The target is ribosomal protein S18-alanine N-acetyltransferase from Bacillales, possibly a single domain of it.

Target sequence: MQHRETESVEPSGEPFITFRAMRLEDIPDVMVIEHEAFSLPWTEQAFRSELTMNHFARYLMMEVDGVPAGYAGMWTVVDEAHITNIAVRTAYRGRKLGEQLLSALLNVAAAQGLERATLEVRVSNEVARNLYAKMGFREIGIRKGYYSDNNEDAVIMWIDFQDHPQTAGNTEGSV

Starting binder, a 65-residue minibinder and the first working design: MPEMSLKEVAEMLRMVMDLDEEEYEEIVEQVYEEAEKMGPIDNLAGELFLKFIKENPKRVRRRVQ

Nothing here has been tested at the bench: the structures and every effect on binding are a model's computations.

Q: Compare the glycine 46 to tyrosine variant, changed on the binder's third helix, with the working design: which is predicted to bind the target more tightly?

A: The working design does, by a plain predicted margin, so glycine stays. Gly46 only grazes the target's Phe56, Val77 and Val78. Tyr46 packs against all three, yet the binder's Met4 loses the target's His55 and its Glu47 loses Val78. A likely reason is that a large side chain needs room here and disturbs its neighbours, so the contact it gains is no net profit.

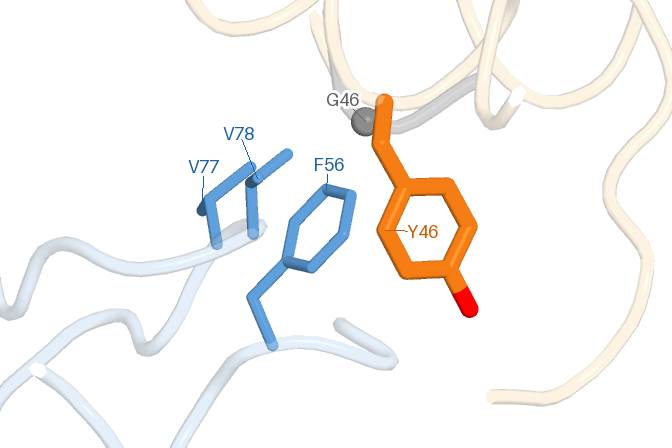
Glycine 46 to tyrosine, with the old side chain in gray, the new one in orange, and the target's Phe56, Val77 and Val78 in blue. These views use one predicted model apiece and draw its polar contacts as dashes; the text follows the consensus of the predictions, so the two can differ.

Q: Two mutations come together in this round: glutamate 26 to aspartate on the binder's second helix, and glutamate 47 to arginine on its third. Do they favour or disfavour predicted binding?

A: They do neither; predicted binding is about the same, and the working design is kept. Residue 26 has no steady contact with the target as either Glu or Asp. Residue 47 rests on the target's Val78 before and after, even though its charge flips from negative to positive. Val78 is uncharged, which probably explains why the sign matters so little.

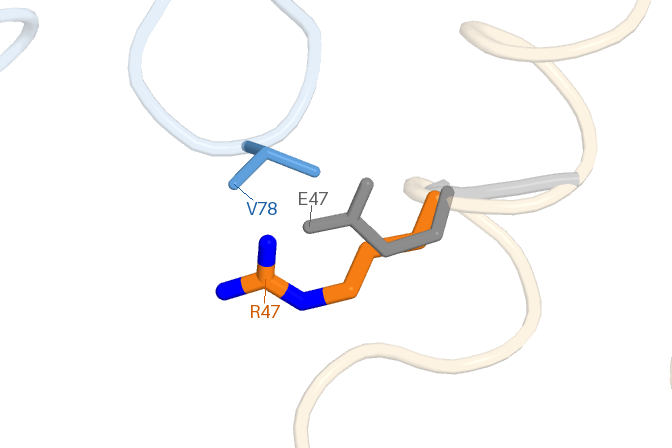
Glutamate 47 to arginine, beside the target's Val78.

Q: Do leucine 50 to proline, on helix 3, and arginine 62 to lysine, in the C-terminal tail, together reduce the binder's predicted affinity?

A: Yes, predicted affinity drops by a large amount, and neither mutation is carried forward. In the working design, Leu50 packs on the target's Val77, Val78 and His82, while Arg62 forms a salt bridge with Glu120. The model finds no pose it trusts for the double variant, so there are no new contacts to read. Proline commonly disrupts helices, which makes it the natural suspect, but this round can't separate it from the lysine.

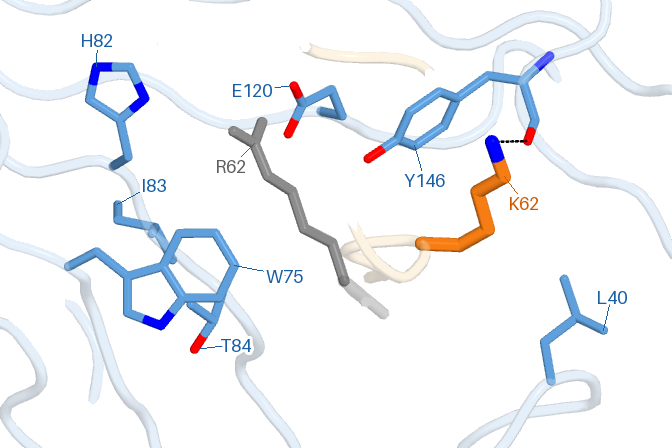
Arginine 62 to lysine, with the target's Leu40, Trp75, His82, Ile83, Thr84, Glu120 and Tyr146.

Q: Before I put methionine 12 to phenylalanine on the order sheet, tell me: is this helix 1 mutation predicted to hurt binding to the target?

A: Yes, predicted binding plainly suffers, so methionine remains. Met12 packs on the target's Asn54, His55 and Phe56. Phe12 keeps all three and adds Met53. On contacts alone it should do at least as well, so they don't explain the result. The lesson is a general one: a longer list of neighbours is not the same thing as a better interface.

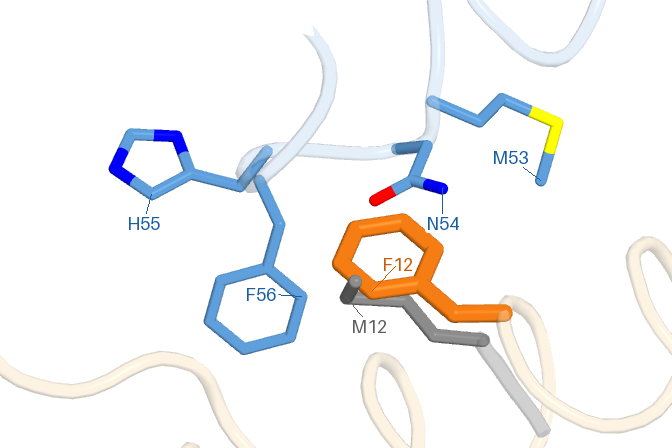
Methionine 12 to phenylalanine, with the target's Met53, Asn54, His55 and Phe56.

Q: Compare the variant carrying methionine 12 to serine and arginine 61 to serine with the working design: which is predicted to bind more tightly?

A: The working design, plainly, by prediction; both serines are dropped. Ser12 still touches the target's Asn54 and Phe56, and its side chain hydrogen-bonds to the backbone of Met53 and His55. Arg61, in the tail, had packed on the target's Trp42 and Ala46, and Ser61 holds nothing steadily. Serine is small and probably fills too little space, but the two changes arrive together and their shares are unknown.

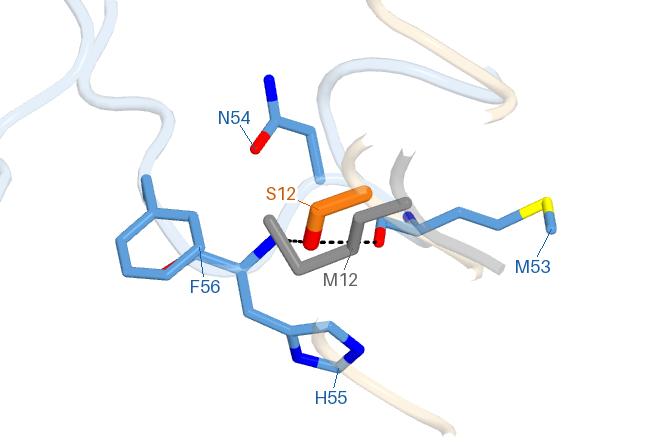
Methionine 12 to serine, with the target's Met53, Asn54, His55 and Phe56.

Q: Comment on whether isoleucine 53 to tyrosine, on helix 3, favours or disfavours predicted binding to the target.

A: It disfavours binding, and the predicted loss is large; isoleucine stays. Ile53 packs on the target's Trp75 and His82. Tyr53 keeps both and even adds a hydrogen bond to His82. The damage shows up elsewhere: the binder's Gln65, at the far end of the tail, loses Phe38, Arg122 and Tyr147 of the target. Perhaps the bulkier ring shifts how the binder sits.

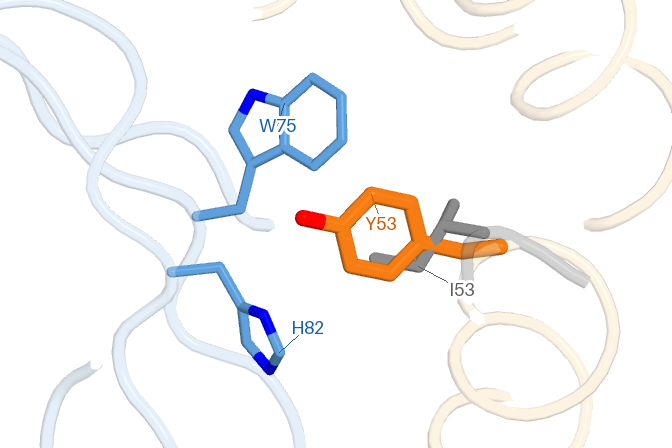
Isoleucine 53 to tyrosine, with the target's Trp75 and His82.

Q: Back to helix 3 and position 46. Does glycine 46 to threonine reduce the binder's predicted affinity?

A: Yes, and the predicted decrease is large, so the working design still has its glycine. Thr46 packs on the target's Phe56 and Val78, which Gly46 merely grazes. Meanwhile the binder's Glu47 loses Val78 and its Gln65 loses Tyr147. As with tyrosine, added side chain at 46 comes with contacts lost nearby. Size alone can't be the whole story, though, since the smaller threonine is predicted to do worse than the tyrosine.

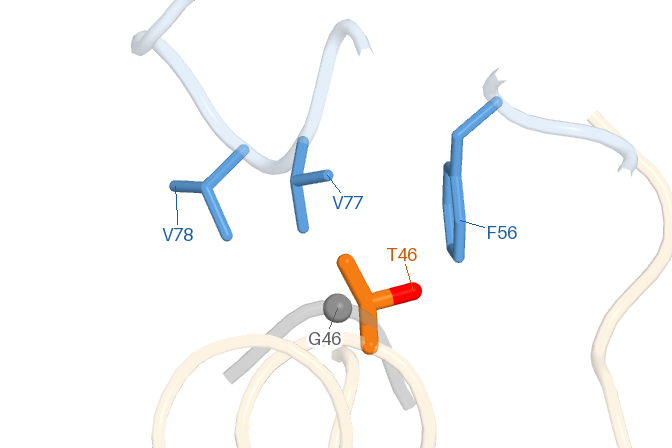
Glycine 46 to threonine, with the target's Phe56, Val77 and Val78.

Q: Before I put phenylalanine 49 to valine and leucine 50 to phenylalanine on the order sheet, tell me: are these two helix 3 mutations predicted to hurt binding?

A: Yes, predicted binding suffers badly, and both are left out. Phe49 packs on the target's Phe56, Trp75 and Val77; its neighbour Leu50 covers Val77, Val78 and His82. The model reaches no reliable pose for the pair, so the new contacts are unknown. Valine is much smaller than phenylalanine and may leave a gap, but nothing here separates one mutation from the other.

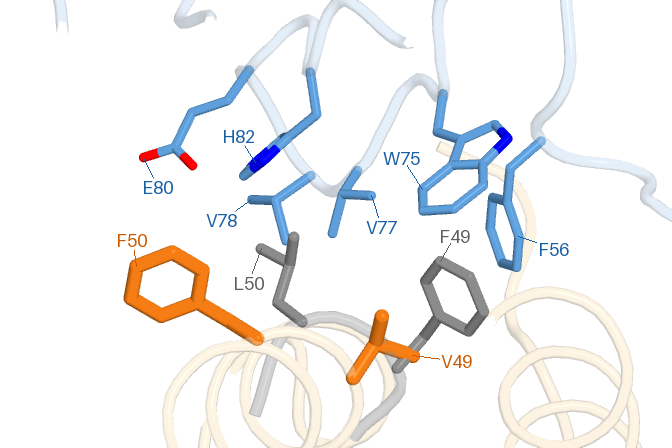
Phenylalanine 49 to valine and leucine 50 to phenylalanine, with the target's Phe56, Trp75, Val77, Val78, Glu80 and His82.

Q: Compare the glutamate 47 to glutamine variant, again on helix 3, with the working design: which is predicted to bind the target more tightly?

A: Neither; the predictions put them about level, and the glutamate is kept. Gln47 packs on the target's Val78, just as Glu47 does. This swap removes the charge while barely changing the size. Together with the earlier arginine, it suggests that position 47 asks for little more than a side chain that can lie against a valine.

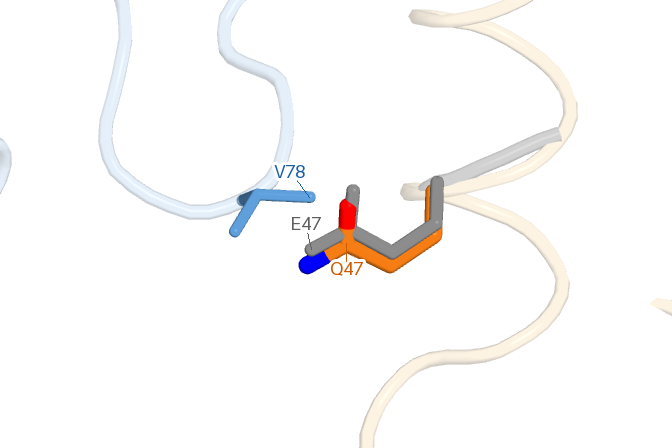
Glutamate 47 to glutamine, beside the target's Val78.

Q: Comment on whether methionine 12 to tyrosine, on helix 1, favours or disfavours predicted binding.

A: It disfavours binding, with a large predicted loss, and methionine holds its place. Tyr12 hydrogen-bonds to the backbone of the target's Met53 and packs on Met53 and Asn54, but it gives up His55 and Phe56. The binder's Met15 also loses Met53, and its Val64 loses Thr84. The likely cost is greasy contact with Phe56 traded for a more polar arrangement.

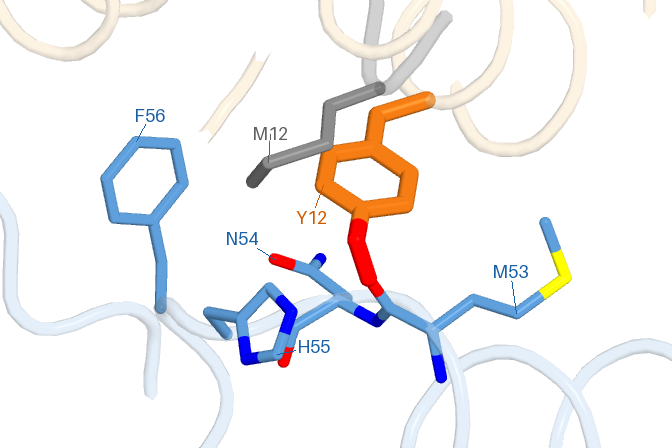
Methionine 12 to tyrosine, with the target's Met53, Asn54, His55 and Phe56.

Q: Does valine 64 to asparagine, one residue from the end of the binder's tail, reduce its predicted affinity?

A: No, predicted affinity plainly increases, and Asn64 joins the working design. Val64 packs on the target's Ile83, Thr84, Asn85 and Ile86, and its backbone bonds to Thr84 and Tyr147. Asn64 keeps those two backbone bonds. Its side chain adds hydrogen bonds to the backbone of Ile86 and Glu120 and to Tyr132. A polar side chain probably suits this spot because there are polar partners within its reach.

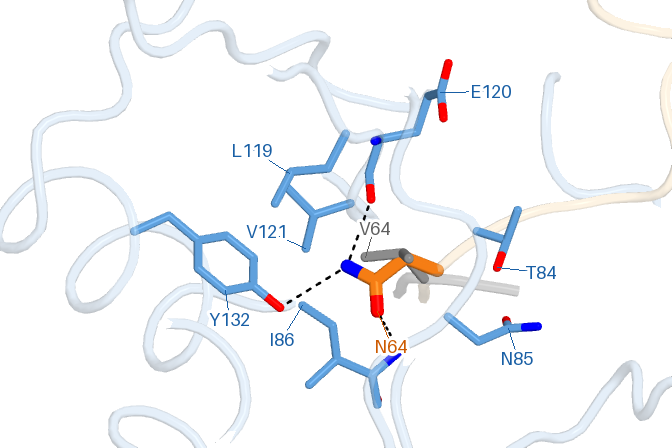
Valine 64 to asparagine, with the target's Thr84, Asn85, Ile86, Leu119, Glu120, Val121 and Tyr132.

Q: Before I put arginine 63 to leucine on the order sheet, tell me: is this tail mutation predicted to hurt binding?

A: Yes, predicted binding plainly suffers; arginine stays beside the new Asn64. Arg63 packs on the target's Thr84 and forms a salt bridge with Glu120, although the target's positive Arg143 is also close. Leu63 keeps Thr84, adds Trp75, and gains backbone hydrogen bonds to Tyr146 and Tyr147. What it cannot do is pair with the negative charge of Glu120, and that is the probable cost.

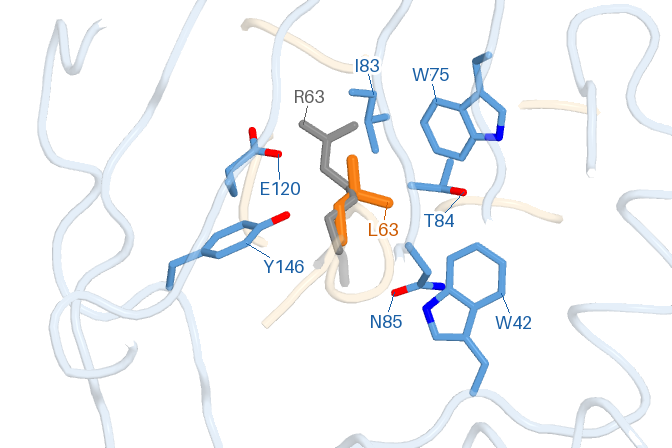
Arginine 63 to leucine, with the target's Trp42, Trp75, Ile83, Thr84, Asn85, Glu120 and Tyr146.

Q: Compare the variant with phenylalanine 49 to methionine and asparagine 64 to aspartate against the working design: which is predicted to bind more tightly?

A: The working design, by a large predicted margin, so Phe49 and Asn64 both stay. Met49 keeps the target's Phe56 but loses Trp75 and Val77. Asp64 gains a salt bridge with Arg122, yet gives up the side-chain bonds to Tyr132 and to the backbone of Ile86 and Glu120. The binder's Gln65 loses Arg122 as well. Both changes shed useful contacts, and the blame can't be divided between them.

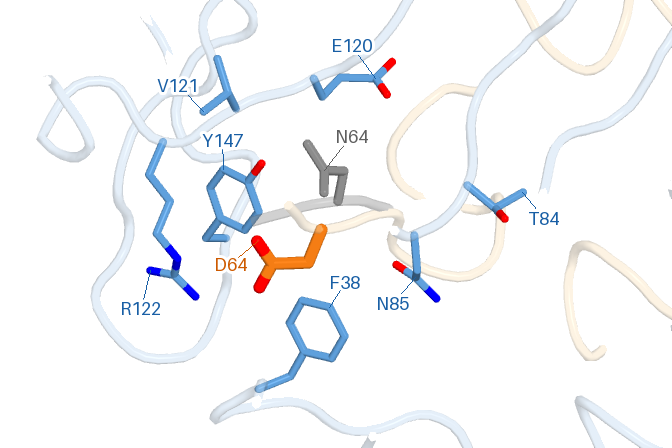
Asparagine 64 to aspartate, with the target's Phe38, Thr84, Asn85, Glu120, Val121, Arg122 and Tyr147.

Q: Arginine 62 to lysine returns, this time alone in the tail. Comment on whether it favours or disfavours predicted binding.

A: It disfavours binding, to a plain degree by prediction, and arginine is retained. In the present working design, Arg62 offers only a backbone hydrogen bond to the target's Trp42. Lys62 looks busier: it packs on Trp75, His82, Thr84 and Glu120, and makes a salt bridge with Glu120. These contacts don't explain the loss, and it is more honest to leave it open than to invent a reason.

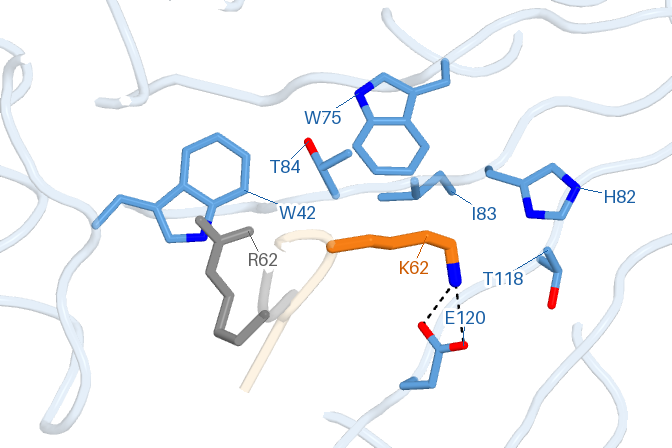
Arginine 62 to lysine, with the old binder laid onto the new pose and the target's Trp42, Trp75, His82, Ile83, Thr84, Thr118 and Glu120.

Q: Does phenylalanine 49 to leucine, on helix 3, reduce the binder's predicted affinity?

A: Yes, by a large predicted amount, and phenylalanine stays. Leu49 still packs on the target's Phe56 and Val77 but loses Trp75. The binder's Met4 and Met12 both let go of His55 too. Leucine is greasy but smaller and not aromatic, so it probably makes a poorer partner for Phe56 and Trp75. This time position 49 changes alone, so the predicted loss belongs to it.

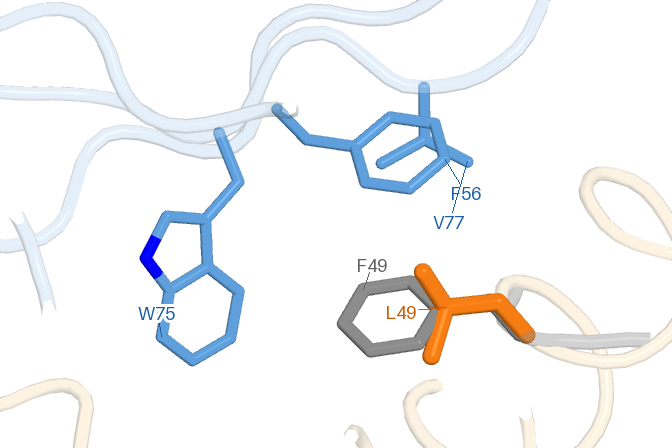
Phenylalanine 49 to leucine, with the target's Phe56, Trp75 and Val77.

Q: Before I put leucine 50 to aspartate, on helix 3, and proline 57 to serine, in the loop after it, on the order sheet, tell me: are they predicted to hurt binding?

A: Yes, predicted binding suffers heavily, and neither is adopted. Asp50 keeps the target's Val77 and hydrogen-bonds to His82, but it loses Val78 and sits near Glu80, another negative charge. Ser57 still packs on Arg143 and adds a hydrogen bond to it. An acid beside an acid, on a largely greasy patch, is the likelier problem, though the pairing leaves that unproven.

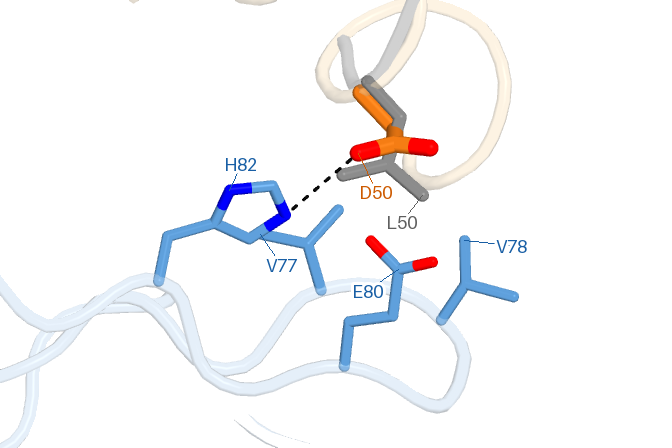
Leucine 50 to aspartate, with the target's Val77, Val78, Glu80 and His82.

Q: Compare the variant with methionine 12 to isoleucine, on helix 1, and arginine 61 to tyrosine, in the tail, with the working design: which is predicted to bind the target more tightly?

A: The variant, by a plain predicted margin; Ile12 and Tyr61 join Asn64 in the working design. Ile12 keeps the target's Asn54 and Phe56 and loses His55. Tyr61 gives up a salt bridge with Glu50 but still packs on Trp42 and Ala46. The binder's Gln65 gains a hydrogen bond to Ser39. An aromatic ring plausibly suits Trp42, but the gain belongs to the pair, not to either mutation.

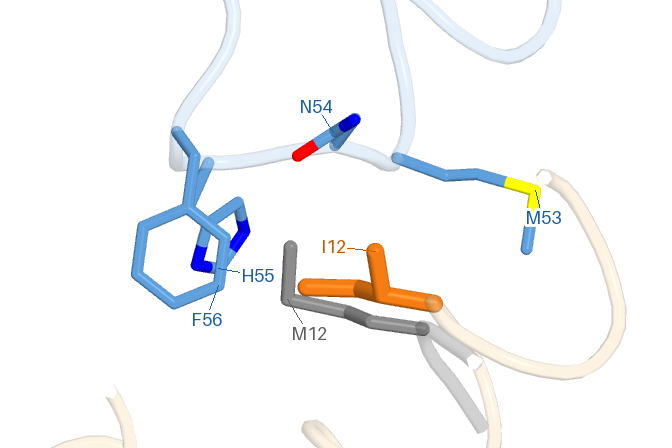
Methionine 12 to isoleucine, with the target's Met53, Asn54, His55 and Phe56.

Q: Comment on whether arginine 63 to histidine, in the tail, favours or disfavours predicted binding.

A: It disfavours binding, plainly, in the model's prediction, so arginine remains. His63 finds a new set of target partners: hydrogen bonds to Glu34 and the backbone of Leu40, and packing on Phe38, Pro41, Trp42 and Asn85. It leaves behind the salt bridge with Glu120, and the neighbouring Asn64 loses its bonds to Asn85 and Ile86. As with leucine, the lost charge pair is the probable cost.

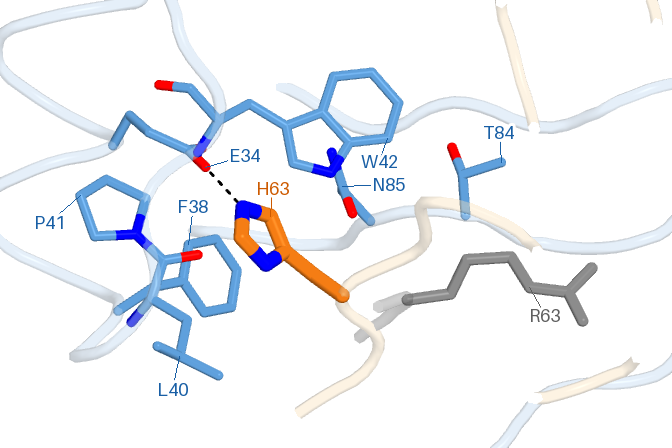
Arginine 63 to histidine, with the target's Glu34, Phe38, Leu40, Pro41, Trp42, Thr84 and Asn85.

Q: Does arginine 63 to tryptophan reduce the binder's predicted affinity?

A: Yes, and the predicted decrease is large; the working design is unchanged. Trp63 packs only on the target's Leu40. The salt bridge with Glu120 is gone, as are the backbone bonds to Tyr146 and Tyr147. Asn64 gains a hydrogen bond to Glu34 but loses its bonds to Thr84, Asn85 and Ile86. A large uncharged ring can't replace arginine's charge, and here it probably displaces the tail as well.

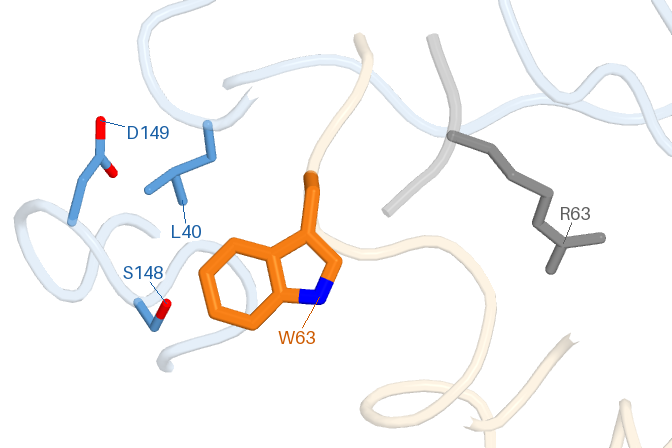
Arginine 63 to tryptophan, with the old binder laid onto the new pose and the target's Leu40, Ser148 and Asp149.

The best design overall is therefore the starting binder with isoleucine at 12, tyrosine at 61 and asparagine at 64. It is predicted to bind far better than the start, and the model is confident of its interface.

Final design: MPEMSLKEVAEILRMVMDLDEEEYEEIVEQVYEEAEKMGPIDNLAGELFLKFIKENPKRVYRRNQ

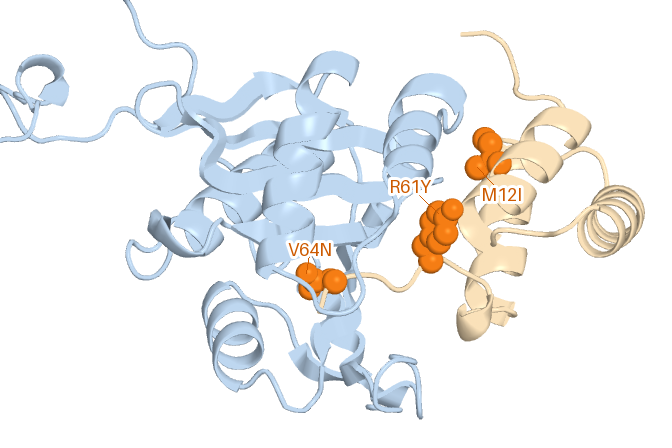
The whole final complex, with the target in pale blue, the binder in pale orange, and the side chains that differ from the start as orange spheres.

So what does this target want from a binder? The predictions favor a greasy ridge along helix 3. Position 49 calls for phenylalanine against the target's Phe56, Trp75 and Val77: leucine alone is predicted to be much worse, and valine and methionine fare badly in company. Position 50 appears to want leucine over Val77, Val78 and His82, though its replacements were never tried alone. At 53, isoleucine is preferred to tyrosine. Position 46 is best left as glycine, while 47 tolerates glutamate, glutamine or arginine against Val78.

On helix 1, position 12 suits a flexible or branched greasy side chain near Asn54 and Phe56. Phenylalanine and tyrosine are predicted to weaken binding there; serine does so only alongside a second change, and isoleucine's benefit is likewise shared with Tyr61.

The tail needs more specific chemistry. Position 63 favors arginine, whose charge meets Glu120; leucine, histidine and tryptophan all lose that pairing. Position 64 favors asparagine, whose side chain reaches Tyr132 and the backbone of Ile86 and Glu120. Position 62 favors arginine over lysine, for reasons the contacts don't reveal. At 61, tyrosine against Trp42 and Ala46 looks promising but isn't proven on its own.

What the predictions advise against is filling the space at 46, trimming the aromatic ring at 49, or removing the positive charge at 63. They also count against placing an acid at 50 near Glu80, with the caution that it was tried only in a pair. Above all, a new contact is worth having only if the old ones survive it.